Interviewer: The target is a chitin-binding type-3 domain-containing protein from Brevibacterium.

Target sequence: MDLTGVPREEIDDMIEAAQRELALRQTVDAYREQLAQFQANYRDAIGLVELPEYTTWEKPEYALDAYALGDVVTHSGGFYRSLMPCNLLDPKEAGWRQVNKNGSPRGWVEPVREHDAYRKGEIVVYGGKTYECVGSCVMAPPHPDSEFWKIVDMSDE

Starting minibinder sequence: FYNVNFFYAFYPYMTEEDRELFKKVLEAYEDYQKDPGSKENRKKILKLFRELLYQILEFIQSLF

This is the structural model for those sequences.
Amino acid sequence: MDLTGVPREEIDDMIEAAQRELALRQTVDAYREQLAQFQANYRDAIGLVELPEYTTWEKPEYALDAYALGDVVTHSGGFYRSLMPCNLLDPKEAGWRQVNKNGSPRGWVEPVREHDAYRKGEIVVYGGKTYECVGSCVMAPPHPDSEFWKIVDMSDE
Amino acid sequence: FYNVNFFYAFYPYMTEEDRELFKKVLEAYEDYQKDPGSKENRKKILKLFRELLYQILEFIQSLF
Repeated sequence: MDLTGVPREEIDDMIEAAQRELALRQTVDAYREQLAQFQANYRDAIGLVELPEYTTWEKPEYALDAYALGDVVTHSGGFYRSLMPCNLLDPKEAGWRQVNKNGSPRGWVEPVREHDAYRKGEIVVYGGKTYECVGSCVMAPPHPDSEFWKIVDMSDE
Repeated sequence: FYNVNFFYAFYPYMTEEDRELFKKVLEAYEDYQKDPGSKENRKKILKLFRELLYQILEFIQSLF
């Protein structure tokens, strides 16, 4: 980014906007676990413990009745796992990870949004190797020397 | 059960409409705390809380 010739006041405005955006993202991250816990408590209160497997995705009408972190739905011939609590998003937009019905890992897909970043415990195939994410919000691809990915020996499972 | 502190964290990002709804949520939450056994109080806070939560989550999930 070349800022040569940009007035100082405009640079200050850019800094303030970036700081506000970062603060918003940090606030969302800080409340992610709280939302997941609240949704689980709500489901207990109404007697809904688990969704039936392979439920067809439908646009949620209410936030607490929306999909929970880890819920799996079918959509347009694919299976998708929710990446967030109280998930209102369409699996074709963001916030879902495509999975195989048999549980086998899928290829790494470059995240476009932070909602699609890889989280600890996710397994992917890349470059003929299987990796497990050990980072908490990983946008970078797997490789053997990554601090965010470790090679997984599937024979130990 | 109802964590209204969540909404305070997002107050700077609320529209005027969201803030009016938040005021109603706070009033209903107060009534609920005074008499949690009341069916009317439980129904009102649940309805208003999940309406505001939907708006905030829709905003959050449209980001990034």

Designer: Every structure and outcome here is predicted, and none is measured.

Interviewer: What happens with R50E+Q61L, both in the binder's third helix?

Designer: Predicted binding is about the same, so the starting design remains the incumbent, the one to beat. Arg50 rests on target Tyr62; Glu50 also reaches Ala63 and Leu64, hydrogen bonding to the Ala63 backbone. Leu61 keeps glutamine's packing on target Met84, Leu88 and Leu89 but loses its hydrogen bonds to the Cys86 and Leu88 backbone. Gains and losses may cancel.

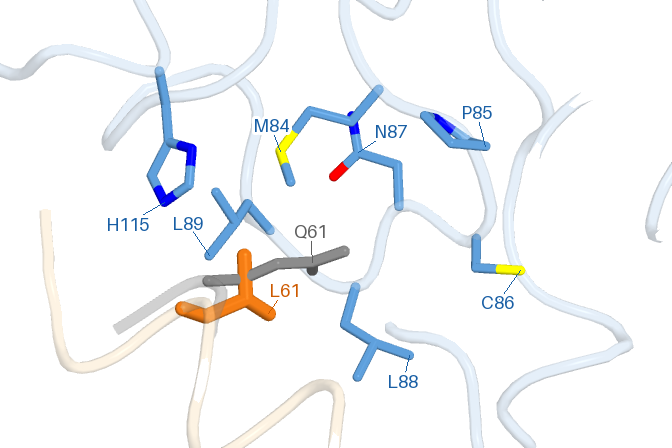
Q61L, with the old side chain gray, the new one orange, and target residues including Met84, Cys86 and Leu88 blue. Only one of the repeated predictions is pictured each time, with dashes for its possible hydrogen bonds; a bond that most other predictions lack is treated as absent in the text.

Interviewer: And I45L, in the same helix?

Designer: The modelled interaction hardly changes, and the edit is dropped. Neither isoleucine nor leucine makes steady contact with the target, which may be why moving the branch matters little.

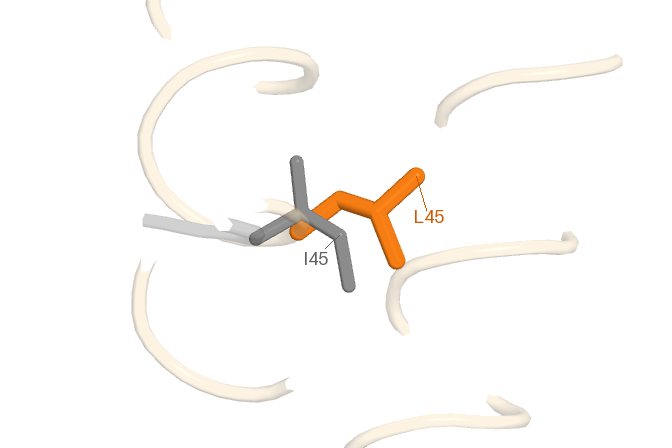
I45L, with no target residue near enough to draw.

Interviewer: What about Q61I?

Designer: It is predicted to impair binding, so Gln61 stays. No reliable pose emerges, but isoleucine cannot make glutamine's side-chain hydrogen bonds to the target loop. Neither can leucine, so perhaps isoleucine's shape fits less well, or R50E compensates in the earlier design.

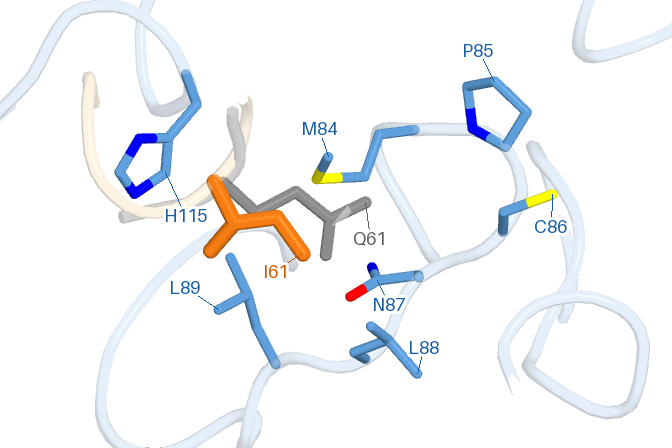
Q61I beside target Met84, Cys86, Leu88 and Leu89.

Interviewer: Next door, how does I60V fare?

Designer: Predicted binding holds level, and the incumbent stands. Ile60 lies against target Val28. Valine is one carbon smaller and still hydrophobic, but its placement is too uncertain to say whether that contact survives.

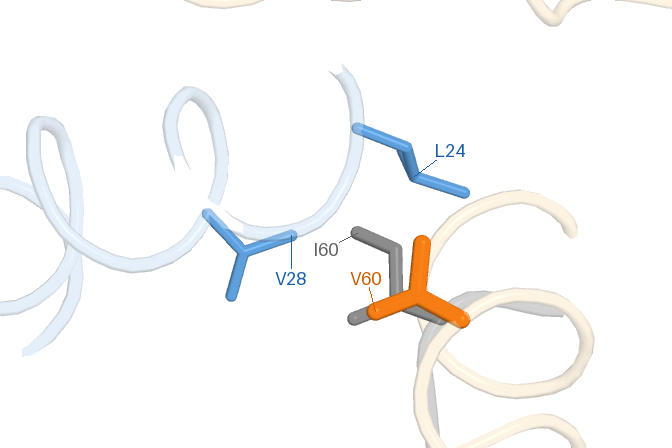
I60V near target Leu24 and Val28.

Interviewer: What does F1I+L46M do, at the N-terminus and in the third helix?

Designer: It leaves the modelled interaction much as it is, and neither edit is kept. Phe1 packs against target Phe38 and Tyr42, whereas Ile1 finds no lasting partner. Met46 settles on Tyr42, which Leu46 only grazes, possibly offsetting that loss.

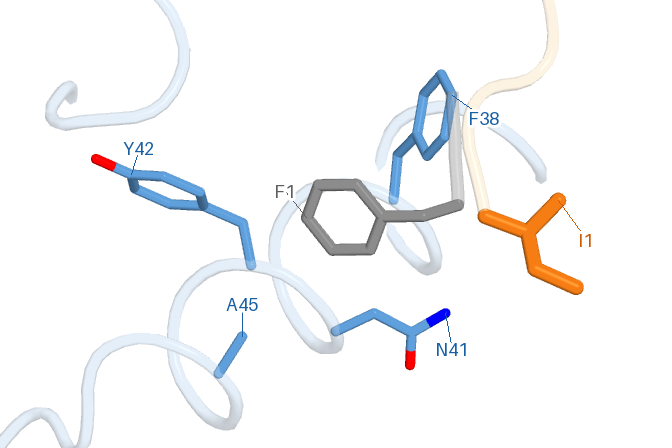
F1I with target Phe38, Asn41 and Tyr42.

Interviewer: And Y2D+N5I, in the opening loop and first helix?

Designer: The modelled interaction gets weaker, and both are discarded. Binder Tyr2 and Asn5 only brush target Phe38 and Tyr31, respectively, and the new pose is uncertain. The contacts neither explain the loss nor single out an edit.

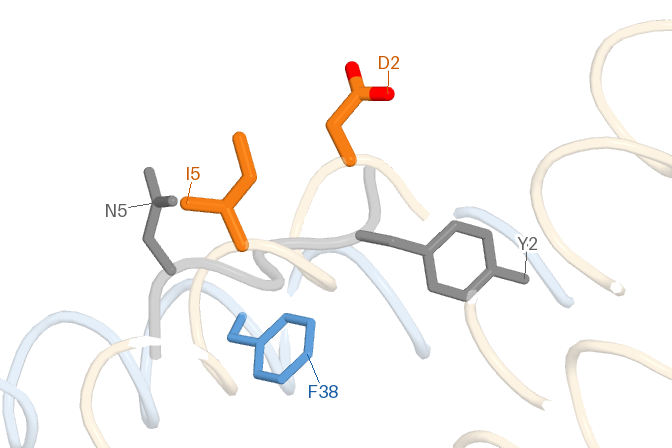
Y2D+N5I with target Phe38.

Interviewer: Back at the N-terminus, what about F1M?

Designer: There is no appreciable change in predicted binding, so Phe1 remains. Methionine gives up the ring's contacts with target Phe38 and Tyr42, suggesting that this aromatic packing contributes little.

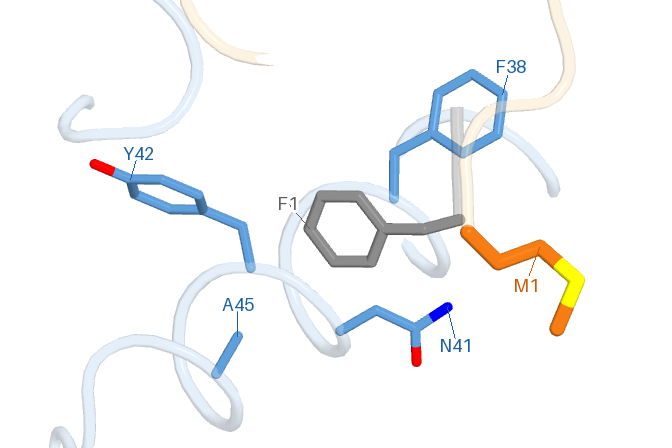
F1M near target Phe38, Asn41 and Tyr42.

Interviewer: How about F6M, in the first helix?

Designer: The design ties with the incumbent in predicted binding and is set aside. Methionine lies against target Tyr31 as phenylalanine does, so a flexible hydrophobic chain seems able to replace the ring.

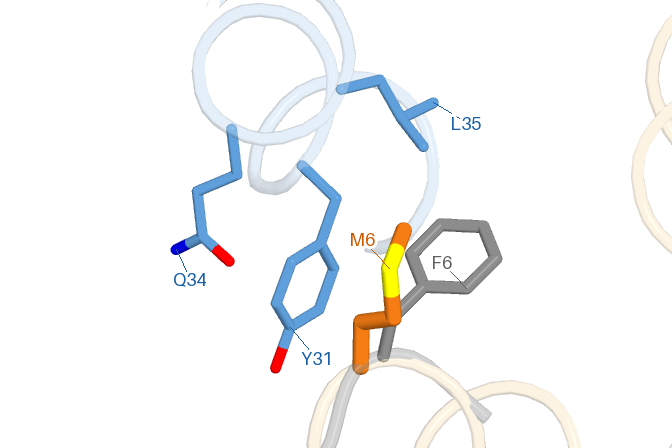
F6M beside target Tyr31, Gln34 and Leu35.

Interviewer: What comes of I60A?

Designer: Modelled binding is essentially unchanged, and Ile60 stays. Alanine cannot be placed with confidence, but with both smaller residues tolerated, isoleucine's bulk against target Val28 appears dispensable.

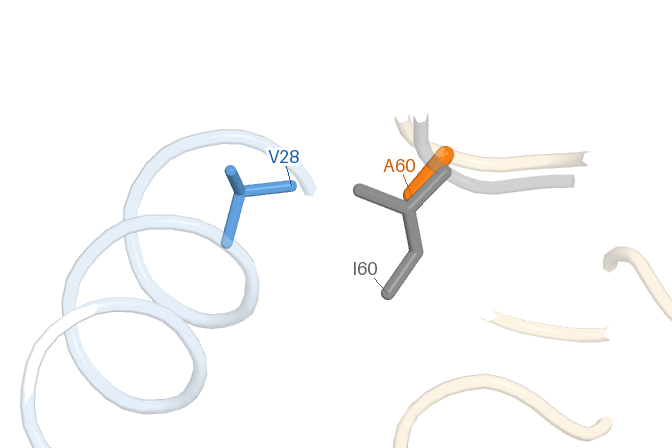
I60A with target Val28.

Interviewer: And F64Q, at the C-terminus?

Designer: This edit is predicted to improve binding, making a new incumbent. Phe64 touches target Arg25, Val28, Glu114 and His115, with a backbone hydrogen bond to Glu114; Gln64 holds none of these. Elsewhere, binder Pro12 gains a backbone hydrogen bond to target Arg20, and binder Tyr13 packs against that arginine. Removing the ring may let the binder settle in a way that suits its first helix.

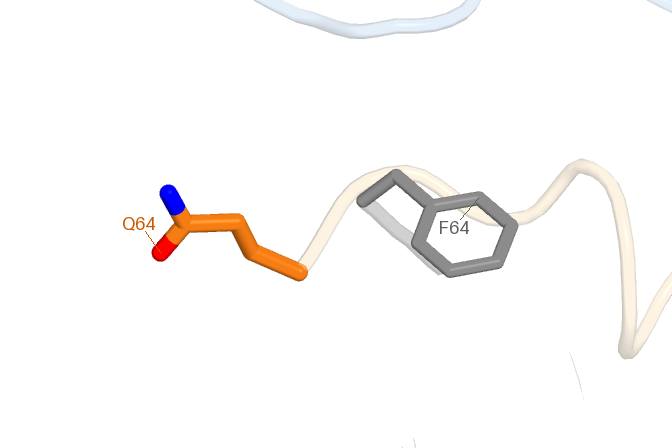
F64Q, with the old binder laid onto the new pose and no target residue near enough to draw.

Interviewer: With Gln64 in place, what does F10H do in the first helix?

Designer: The modelled interaction gets much weaker, so the edit is rejected. Phe10 sits on Leu24, Thr27 and Val28 of a target helix. There is no trustworthy pose for histidine, but its smaller, more polar ring probably suits this largely hydrophobic patch poorly.

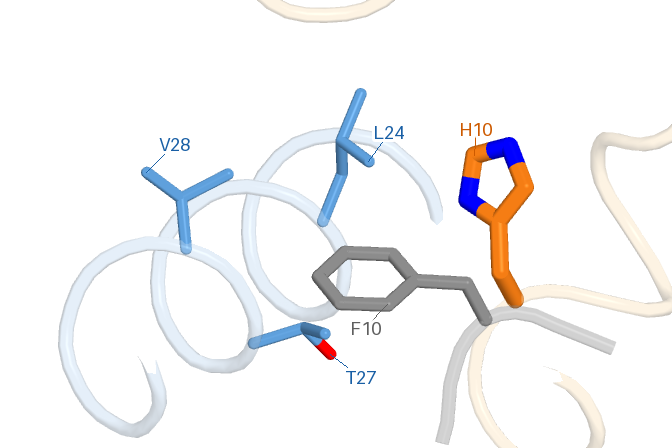
F10H with target Leu24, Thr27 and Val28.

Interviewer: What about A9L+F59H, in the first and third helices?

Designer: Together they are predicted to impair binding, and the incumbent holds. Ala9 lies against target Tyr31, and Phe59 against target Leu24. Leucine might crowd the former contact, or histidine might be too polar for the latter. The pose is uncertain, and the effects cannot be separated.

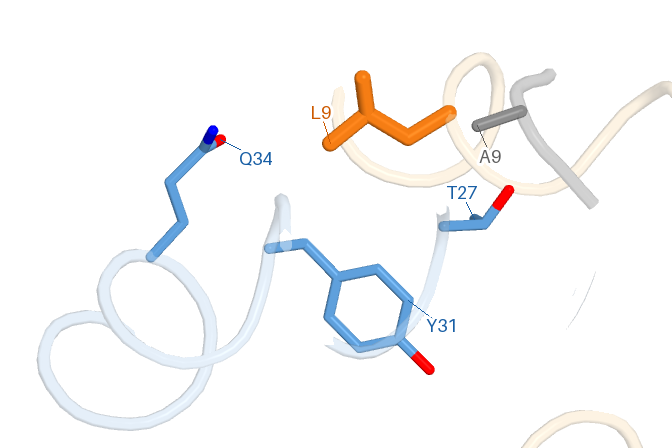
A9L near target Thr27, Tyr31 and Gln34.

Interviewer: And A9V alone?

Designer: A weaker modelled interaction results, so Ala9 stays. With no dependable pose the reason is an inference, but tight space against target Tyr31 would fit both designs that enlarge this residue.

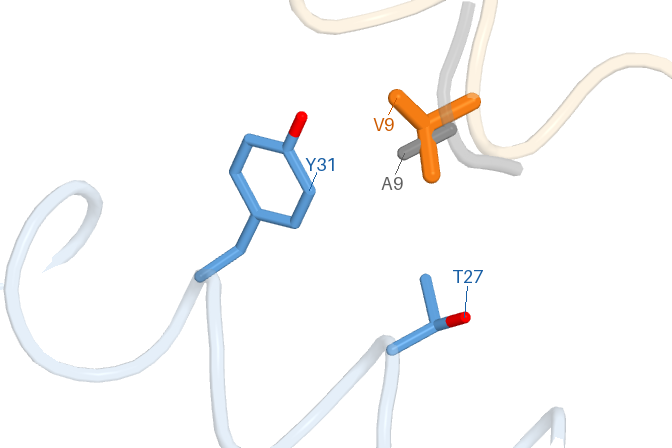
A9V beside target Thr27 and Tyr31.

Interviewer: How does F49R, in the third helix, compare?

Designer: Predicted binding barely moves, and the edit is not adopted. Phe49 leans on target Phe38, while arginine has no steady partner. Among other shifts, binder Arg50 loses the incumbent's salt bridge to target Asp65, and binder Tyr54 regains a hydrogen bond to the backbone of target Pro60. These changes may balance.

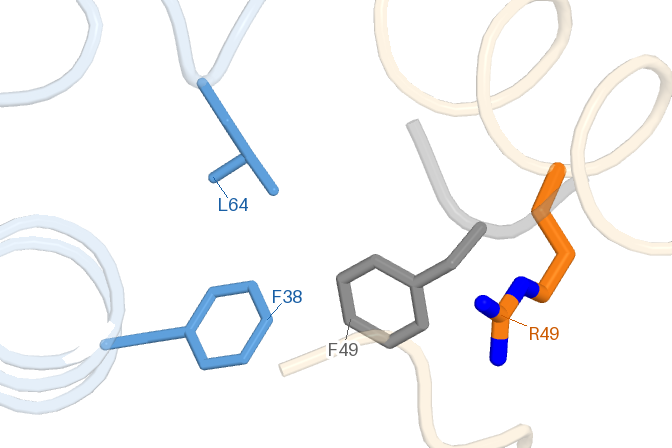
F49R with target Phe38 and Leu64.

Interviewer: One position along, what does R50Q do?

Designer: The modelled interaction gets much stronger, and this design becomes the incumbent. Arg50 packs against target Tyr62 and pairs with Asp65. Gln50 instead rests on target Leu64 and hydrogen bonds to its backbone. Binder Leu57 shifts from target Leu35 to Leu88, and the Tyr54 bond to target Pro60 returns, though it also returns with F49R without a net gain. The shorter, neutral amide may fit this stretch of backbone more closely. Glu50 also bonds to backbone here, but its charge or the accompanying Q61L could mask a benefit.

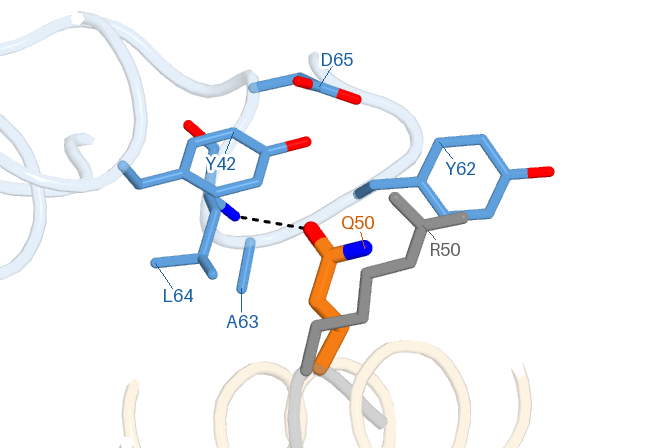
R50Q among target Tyr62, Ala63, Leu64 and Asp65.

Interviewer: On that design, what about L63I, near the end of the third helix?

Designer: It makes little difference to predicted binding, so Leu63 remains. Leucine skims target Leu24, Arg113 and His115, whereas isoleucine meets Leu89, Glu93 and Ala94. The new packing brings no evident advantage.

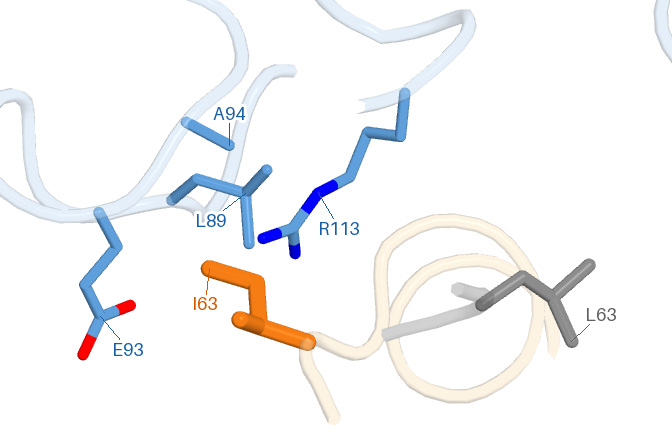
L63I, with the old binder laid onto the new pose, near target Leu89, Glu93, Ala94 and Arg113.

Interviewer: And F10Y+S62E, in the first and third helices?

Designer: The pair is predicted to improve binding, and both edits are kept. Tyr10 preserves phenylalanine's packing on target Leu24, Thr27 and Val28 and adds a hydrogen bond to the Val28 backbone. Unlike histidine, it offers a polar group while retaining the six-membered ring. Ser62 only grazes target Arg113 and His115, while Glu62 hydrogen bonds to Arg113 through its own backbone. Either edit, or both, could account for the gain.

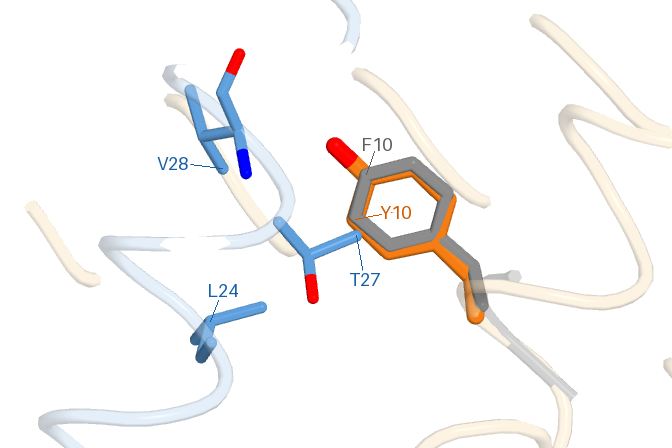
F10Y with target Leu24, Thr27 and Val28.

Interviewer: Which design is best overall?

Designer: The one carrying F10Y+R50Q+S62E+F64Q. Its modelled interaction is much stronger than the starting design's, and its interface is confidently predicted.

Final sequence: FYNVNFFYAYYPYMTEEDRELFKKVLEAYEDYQKDPGSKENRKKILKLFQELLYQILEFIQELQ

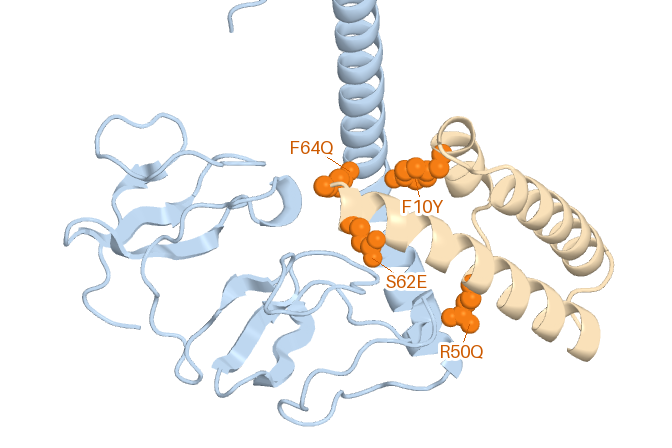
The whole final complex, with the target pale blue, the binder pale orange, and side chains that differ from the start as orange spheres.

Interviewer: So what does this target want from a binder?

Designer: In the binder's first helix, the predictions favor tyrosine or phenylalanine at position 10, covering target Leu24, Thr27 and Val28. Against target Tyr31 they favor a small alanine at 9 and accept either phenylalanine or methionine at 6. Binder Pro12 and Tyr13 extend this face to target Arg20.

In the third helix, they favor glutamines at 50 and 61, hydrogen bonding to the target backbone at Leu64 and at Cys86 and Leu88, respectively. Between them, binder Leu53, Tyr54 and Leu57 supply hydrophobic and aromatic packing, although no edit tests them. At 64, glutamine is preferred to phenylalanine, and Glu62 is supported only alongside Tyr10.

Binder positions 1, 45, 49, 60 and 63 tolerate the replacements tried. The predictions argue against histidine at 10, added bulk at 9, isoleucine at 61, and the pairs Y2D+N5I and A9L+F59H.